A binder at this site has to cover a patch of β-strands where greasy side chains (tryptophan, leucine, methionine and phenylalanine) lie among arginines and small polar residues. Any charge or backbone group that it buries along the way needs a partner to replace the water it loses. The target is a zinc-ribbon domain-containing protein from Actinomycetes, and the binder is a 118-residue nanobody.

Target sequence: MTTTIRIPQAIAAPVELSSHTTSEGTVVWLRCGCGRLRMVFTPDSPADRPTTAGGRTRGCPYCG

Starting binder: EVQLVESGGGLVQPGRSLTLSCAASGFTVSNGHLGWYRQAPGKQRELVAAIFKSHTDYADSVKGRFTISRDNAKNSIYLQMNSLRPEDTALYYCAAYIIRRGLIRSYWGQGTQVTVSS

Backbone model:
Amino acid sequence: MTTTIRIPQAIAAPVELSSHTTSEGTVVWLRCGCGRLRMVFTPDSPADRPTTAGGRTRGCPYCG
Amino acid sequence: EVQLVESGGGLVQPGRSLTLSCAASGFTVSNGHLGWYRQAPGKQRELVAAIFKSHTDYADSVKGRFTISRDNAKNSIYLQMNSLRPEDTALYYCAAYIIRRGLIRSYWGQGTQVTVSS
């Protein structure tokens, strides 16, 4: 019986390309480790949830 | 008012090339996050290519065949499509993601049809 050990795919952490602070929160543009260009808006208010946009890769641990 | 107007779609034979154009108004493309998306009948809309400043992103299925570009003077983006295949047949949309009133807002064109068939 041969045991197969799977080596996880190495996907680098997202890299910040740019950011912009608004009166209501912060927008960050990212290059995901899988290659997608993404945007993330994080509101200043803790009652509001971040929103995202851009492409996604199914199964990516960061954007999937 | 933000508007995106696509043009350049058509019927072409496999292996040929086509250039799509997207003219933007109501915002400046130079610092925008813009891209091309496509949807074939019965399928989900998928990313084709995106551009932000000097950064580009391509779907794996089009890498090496398609090129996104931006012309700031014409406030437009383009998609050069080479070596077209029947599976590239779809309605192609231009889209932009813009920060408005503290939120990411998406704007979409009406789409331009690309059909690759013998």

All structures here, and all gains, losses and ties in binding, are computed estimates rather than measurements. Numbering runs sequentially along each chain and follows no antibody scheme. Each round mutates the parent sequence, meaning the best design so far, and is judged against it.

At the start, the binder's CDR1 places His33 against target Trp29, Leu37 and Met39. CDR2 covers target Leu17, Ser18, Trp29, Arg36 and Leu37, while CDR3 lies over target Val27, Met39, Phe41 and Ala53.

In round 1, the binder bearing F52H and D57P, both in CDR2, is predicted to engage the target less tightly than the parent sequence does. In the parent, Phe52 rests on target Ser18 and Trp29, while Asp57 forms a salt bridge with target Arg36 and a hydrogen bond to the Leu37 backbone. The variant cannot be placed reliably, so its contacts are unknown. Proline removes the charge and histidine makes the ring more polar, and either could be responsible.

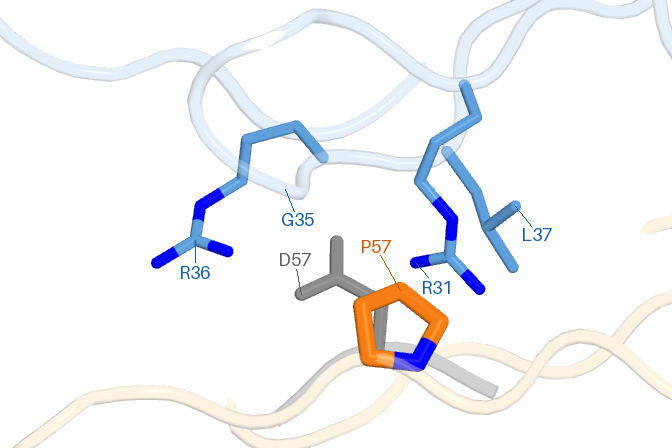
D57P overlaid on the parent's pose near target Arg36 and Leu37, with the old side chain gray, the new one orange and target residues blue. In every panel, a dashed line is a polar contact in that particular model; some don't hold up in repeat predictions, and the text doesn't count them.

For round 2, our model estimates that the CDR2 mutations A50Y and Y58R diminish binding. The binder's Ala50 only grazes target Leu37, as Tyr58 does target Arg36, and the variant has no dependable pose. Tyrosine may be too large for position 50, or the new arginine may repel Arg36.

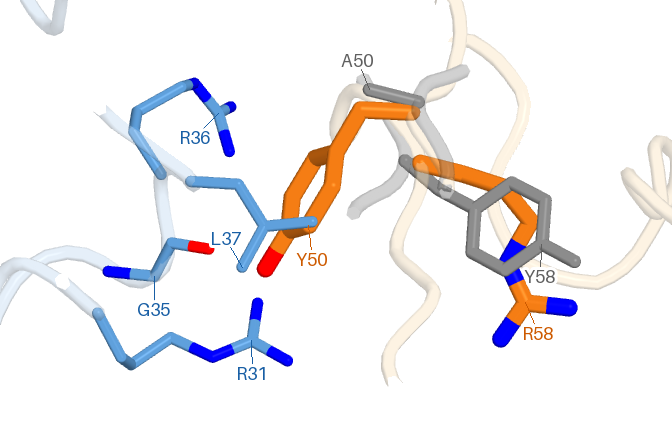
A50Y and Y58R overlaid on the parent's pose, beside target Arg36 and Leu37.

Predicted binding after round 3's F52M and H55F: reduced. Both mutations alter CDR2 contacts, those of Phe52 with target Ser18 and Trp29 and those of His55 with target Leu17 and Leu37. The new arrangement is uncertain and the blame cannot be divided, but hydrophobic side chains at both positions are apparently not enough.

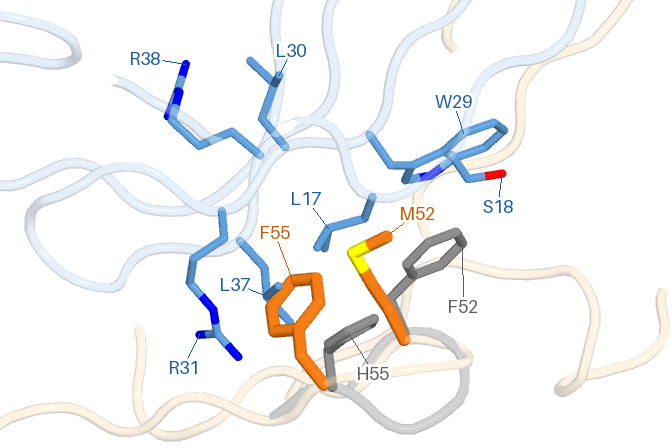
F52M and H55F overlaid on the parent's pose, among target Leu17, Ser18, Trp29 and Leu37.

In round 4, the modelled interaction of the F52D variant loses strength against the parent sequence. No trustworthy pose emerges. The likely cost is the exchange of a broad ring lying on target Trp29 for a short carboxylate that is expensive to take out of water.

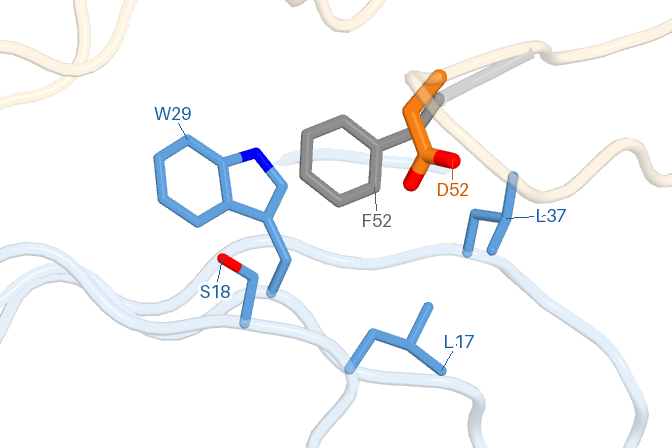
F52D overlaid on the parent's pose, next to target Ser18 and Trp29.

The round 5 binder, bearing H55I, is expected to hold the target less tightly than the parent sequence does. Isoleucine looks a fair match for target Leu17 and Leu37, which His55 touches, yet the model finds no convincing placement. The old contacts do not explain this, though histidine's flat shape or polarity may matter.

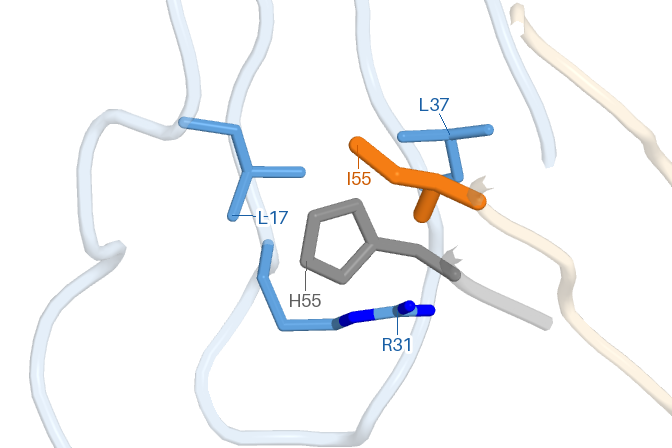
H55I with target Leu17, Arg31 and Leu37.

In round 6, our model estimates that H33Y with F52H boosts binding. In CDR1, Tyr33 keeps histidine's contacts with target Trp29, Leu37 and Met39 and its hydrogen bond to the Leu37 backbone, and it also reaches Arg38 and Gly54. The binder's His52 stays on target Trp29 but leaves Ser18. The longer reach of tyrosine plausibly supplies the gain, although this round alone cannot separate the mutations. Both are carried into the new parent sequence.

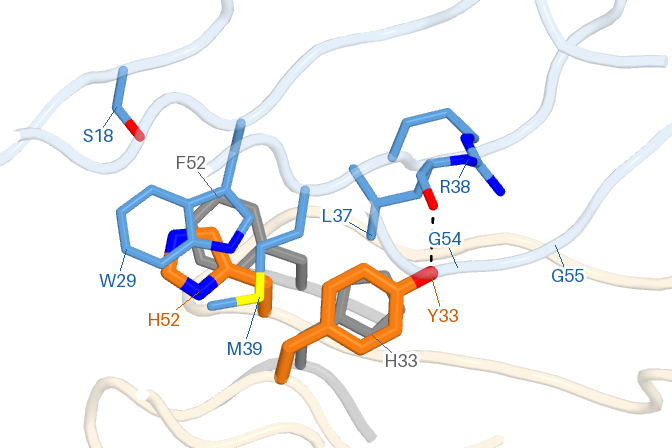
H33Y and F52H with target Ser18, Trp29, Leu37, Arg38, Met39 and Gly54.

Computed binding after I104S, in round 7: sharply reduced. Ile104 of CDR3 sits among target Met39, Phe41, Thr51, Thr52 and Ala53, whereas the serine variant has no reliable placement. A small hydroxyl side chain probably leaves this largely nonpolar patch poorly covered.

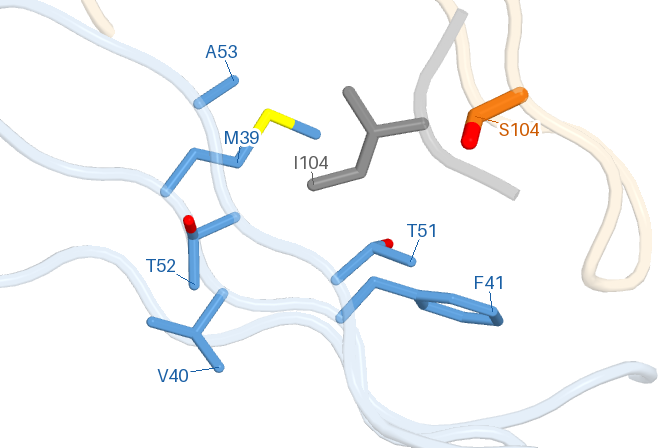
I104S overlaid on the parent's pose, near target Met39, Phe41 and Thr51.

In round 8, the interaction made by the variant with Y33K and G102P is predicted to lose much of the parent's strength. Lysine gives up the ring that spreads over target Trp29, Leu37 and Met39. Proline stiffens CDR3 and removes a backbone NH where Gly102 makes a main-chain hydrogen bond to target Glu24. Either could be costly, and there is no credible structure to consult.

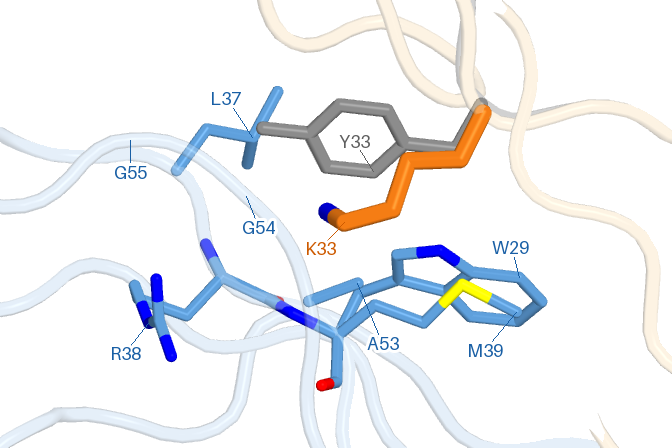
Y33K overlaid on the parent's pose, near target Trp29, Leu37 and Met39.

The binder bearing I104M, in round 9, is modelled to engage the target about as tightly as the parent sequence does. Methionine retains target Met39, Phe41 and Thr51 and trades Thr52 and Ala53 for Val27. Elsewhere, binder Tyr33 gains target Ala53 and binder Asp60 pairs with target Arg36, while binder Ile99 leaves target Met39. Another nonpolar side chain seems to serve equally well, and the parent keeps Ile104.

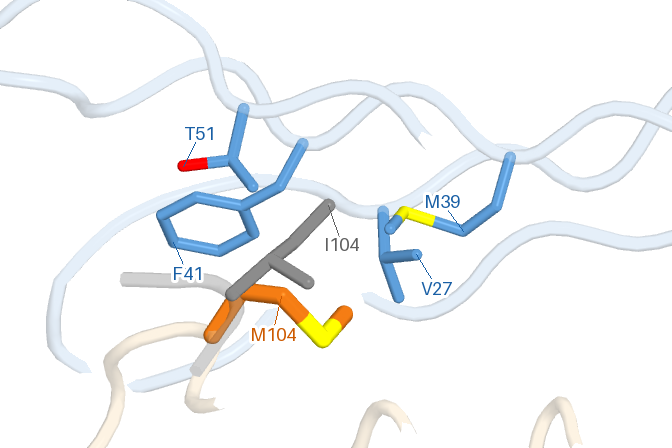
I104M with target Val27, Met39, Phe41 and Thr51, the parent overlaid on the variant's pose.

For round 10, our model estimates that D57E greatly diminishes binding. Glutamate preserves the charge, yet the variant cannot be positioned with confidence. The binder's Asp57 engages both the Arg36 side chain and the Leu37 backbone of the target, and an extra methylene probably prevents the carboxylate from satisfying both.

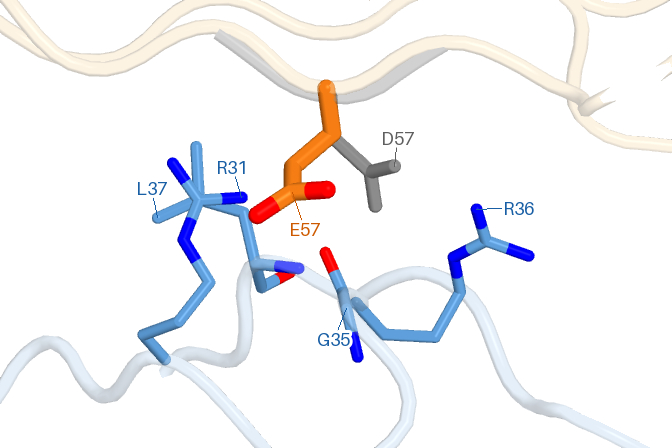
D57E overlaid on the parent's pose, beside target Arg36 and Leu37.

Predicted binding after round 11's I104P: about unchanged. Proline holds on to target Phe41 and Thr51 alone, and binder Tyr33 and Ile99 both lose target Met39, with Ile99 also leaving Phe41. New CDR3 contacts may compensate: Ile99 meets target Thr22, the Gly102 backbone hydrogen-bonds to that threonine, and Leu103 leans on target Glu24. The mutation is not kept.

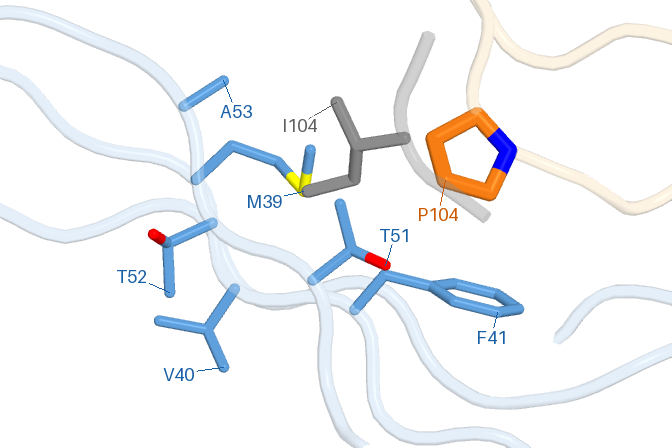
I104P with target Met39, Phe41, Thr51 and Ala53.

In round 12, the computed interaction of the T56E variant roughly keeps the strength of the parent sequence. This CDR2 residue hydrogen-bonds to target Arg31 through its backbone both before and after, which may be why the side chain matters little. Binder Tyr33 slips off target Trp29 at no evident net cost. Thr56 stays in the parent.

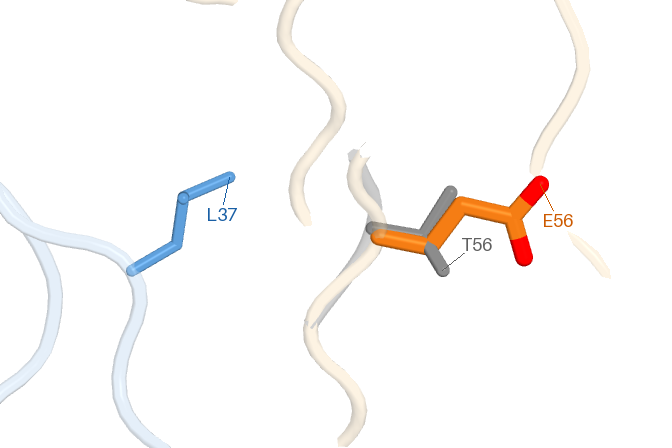
T56E with target Leu37.

Round 13's binder, bearing L103D in CDR3, is expected to bind about as tightly as the parent sequence. Leucine only brushes target Phe41 and Thr51, whereas aspartate makes a hydrogen bond to Thr51. That bond may simply repay the cost of partly dehydrating the charge, and the parent retains Leu103.

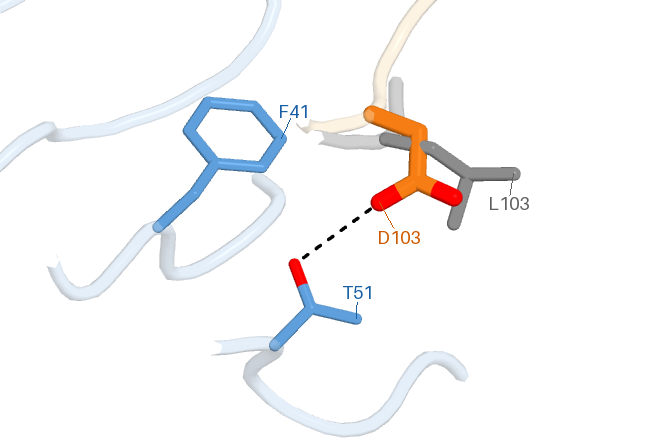
L103D with target Phe41 and Thr51.

In round 14, our model estimates that H52F boosts binding greatly. The restored phenylalanine touches target Ser18 as well as Trp29, and its less polar ring probably suits the tryptophan better. The surroundings shift too: binder Tyr33 moves its packing from target Gly54 to Ala53, framework Leu47 meets Gly54, framework Asp60 forms a salt bridge with target Arg36, and binder Ile99 leaves target Met39 and Phe41. This becomes the parent sequence. It differs from the start only by H33Y, so the gain in round 6 evidently comes from tyrosine, in spite of F52H.

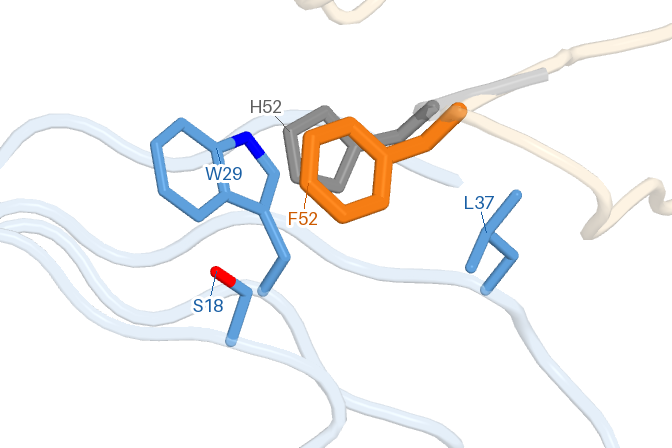
H52F with target Ser18, Trp29 and Leu37.

Modelled binding after Y33A, in round 15: much reduced. The binder's Tyr33 spans target Trp29, Leu37, Arg38, Met39 and Ala53 and hydrogen-bonds to the Leu37 backbone. The variant yields no dependable structure, presumably because a methyl group can replace neither that surface nor the polar tip.

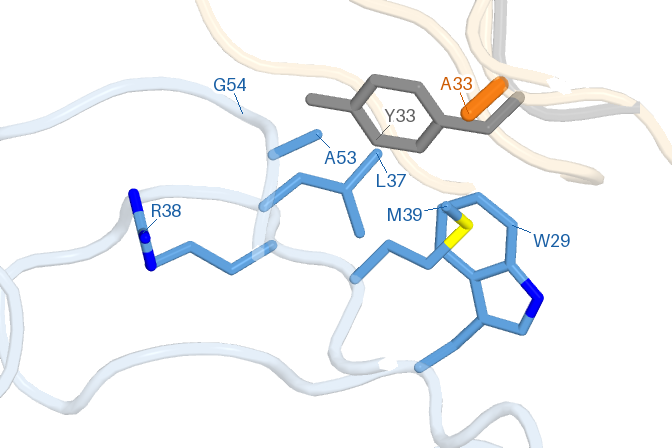
Y33A with target Trp29, Leu37, Arg38, Met39 and Ala53.

In round 16, the predicted interaction of the A50V variant gains strength over the parent sequence. Where alanine scarcely reaches target Leu37, valine sits against it, and its added methyl groups appear to fill a small nonpolar gap. Val50 is carried forward.

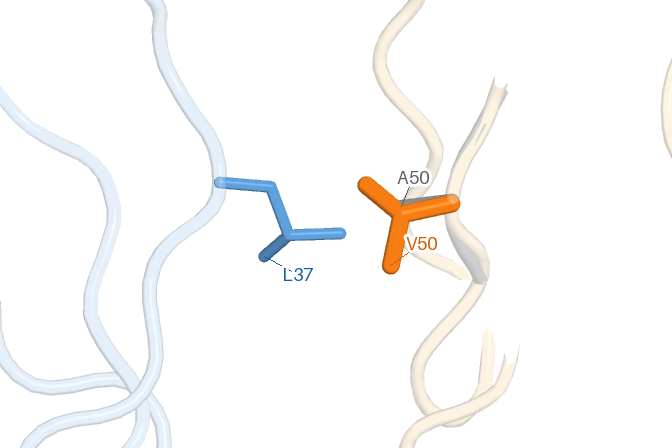
A50V with target Leu37.

The round 17 binder, bearing V50Y and L103N, is predicted to engage the target far less tightly than the parent sequence does. In the parent, Val50 touches target Leu37, and Leu103 now lies against target Glu24 and Phe41. The variant's contacts are unresolved. Crowding by Tyr50 would fit round 2 as well, but tyrosine is never tested there alone, and losing the leucine may also count.

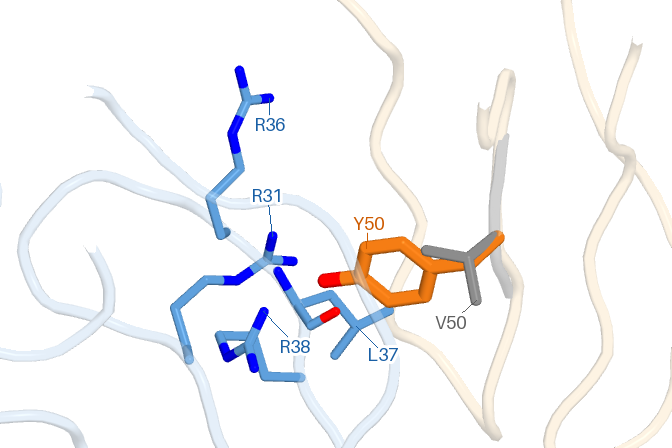
V50Y overlaid on the parent's pose, near target Arg36, Leu37 and Arg38.

For round 18, our model estimates that F52I severely diminishes binding. The parent's Phe52 covers target Ser18, Trp29 and Leu37, and the isoleucine variant has no convincing pose. Since both residues are hydrophobic, the loss suggests that a branched chain cannot stand in for a flat ring here.

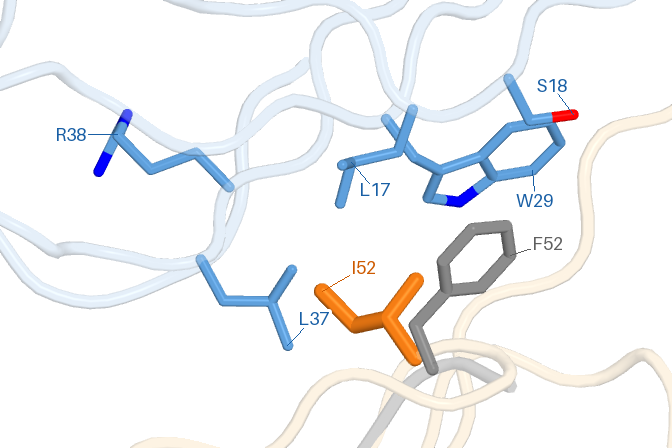
F52I overlaid on the parent's pose, next to target Ser18, Trp29 and Leu37.

The best design overall is that of round 16, which differs from the start by H33Y and A50V. Its predicted binding is far better than the start's, and its interface is modelled with confidence.

Final binder: EVQLVESGGGLVQPGRSLTLSCAASGFTVSNGYLGWYRQAPGKQRELVAVIFKSHTDYADSVKGRFTISRDNAKNSIYLQMNSLRPEDTALYYCAAYIIRRGLIRSYWGQGTQVTVSS

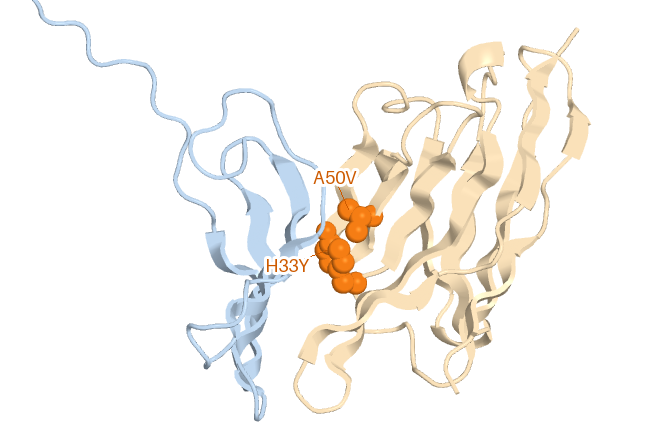
The final complex, with the target pale blue, the binder pale orange and the side chains from H33Y and A50V as orange spheres.

The predictions favor a binder that fits closely around target Trp29 and Leu37. At binder position 33 they prefer tyrosine, which combines broad packing with hydrogen bonds to the target backbone at Leu37 and, in the final model, Gly54. Position 52 does best with phenylalanine, ahead of histidine, aspartate and isoleucine. Position 50 suits a modest nonpolar side chain such as valine, and position 55 prefers histidine to isoleucine. Facing target Arg36, position 57 calls for the short reach of aspartate, with framework Asp60 adding another salt bridge.

CDR3 allows more latitude. Binder position 104 accepts isoleucine, methionine or proline, all of which keep nonpolar contact with target Phe41 and Thr51, while an acid at position 103, or at 56 in CDR2, brings no predicted benefit. The changes the predictions warn against most strongly are shrinking Tyr33 to alanine, replacing the Phe52 ring with a branched chain, lengthening Asp57 and putting a small polar residue at 104.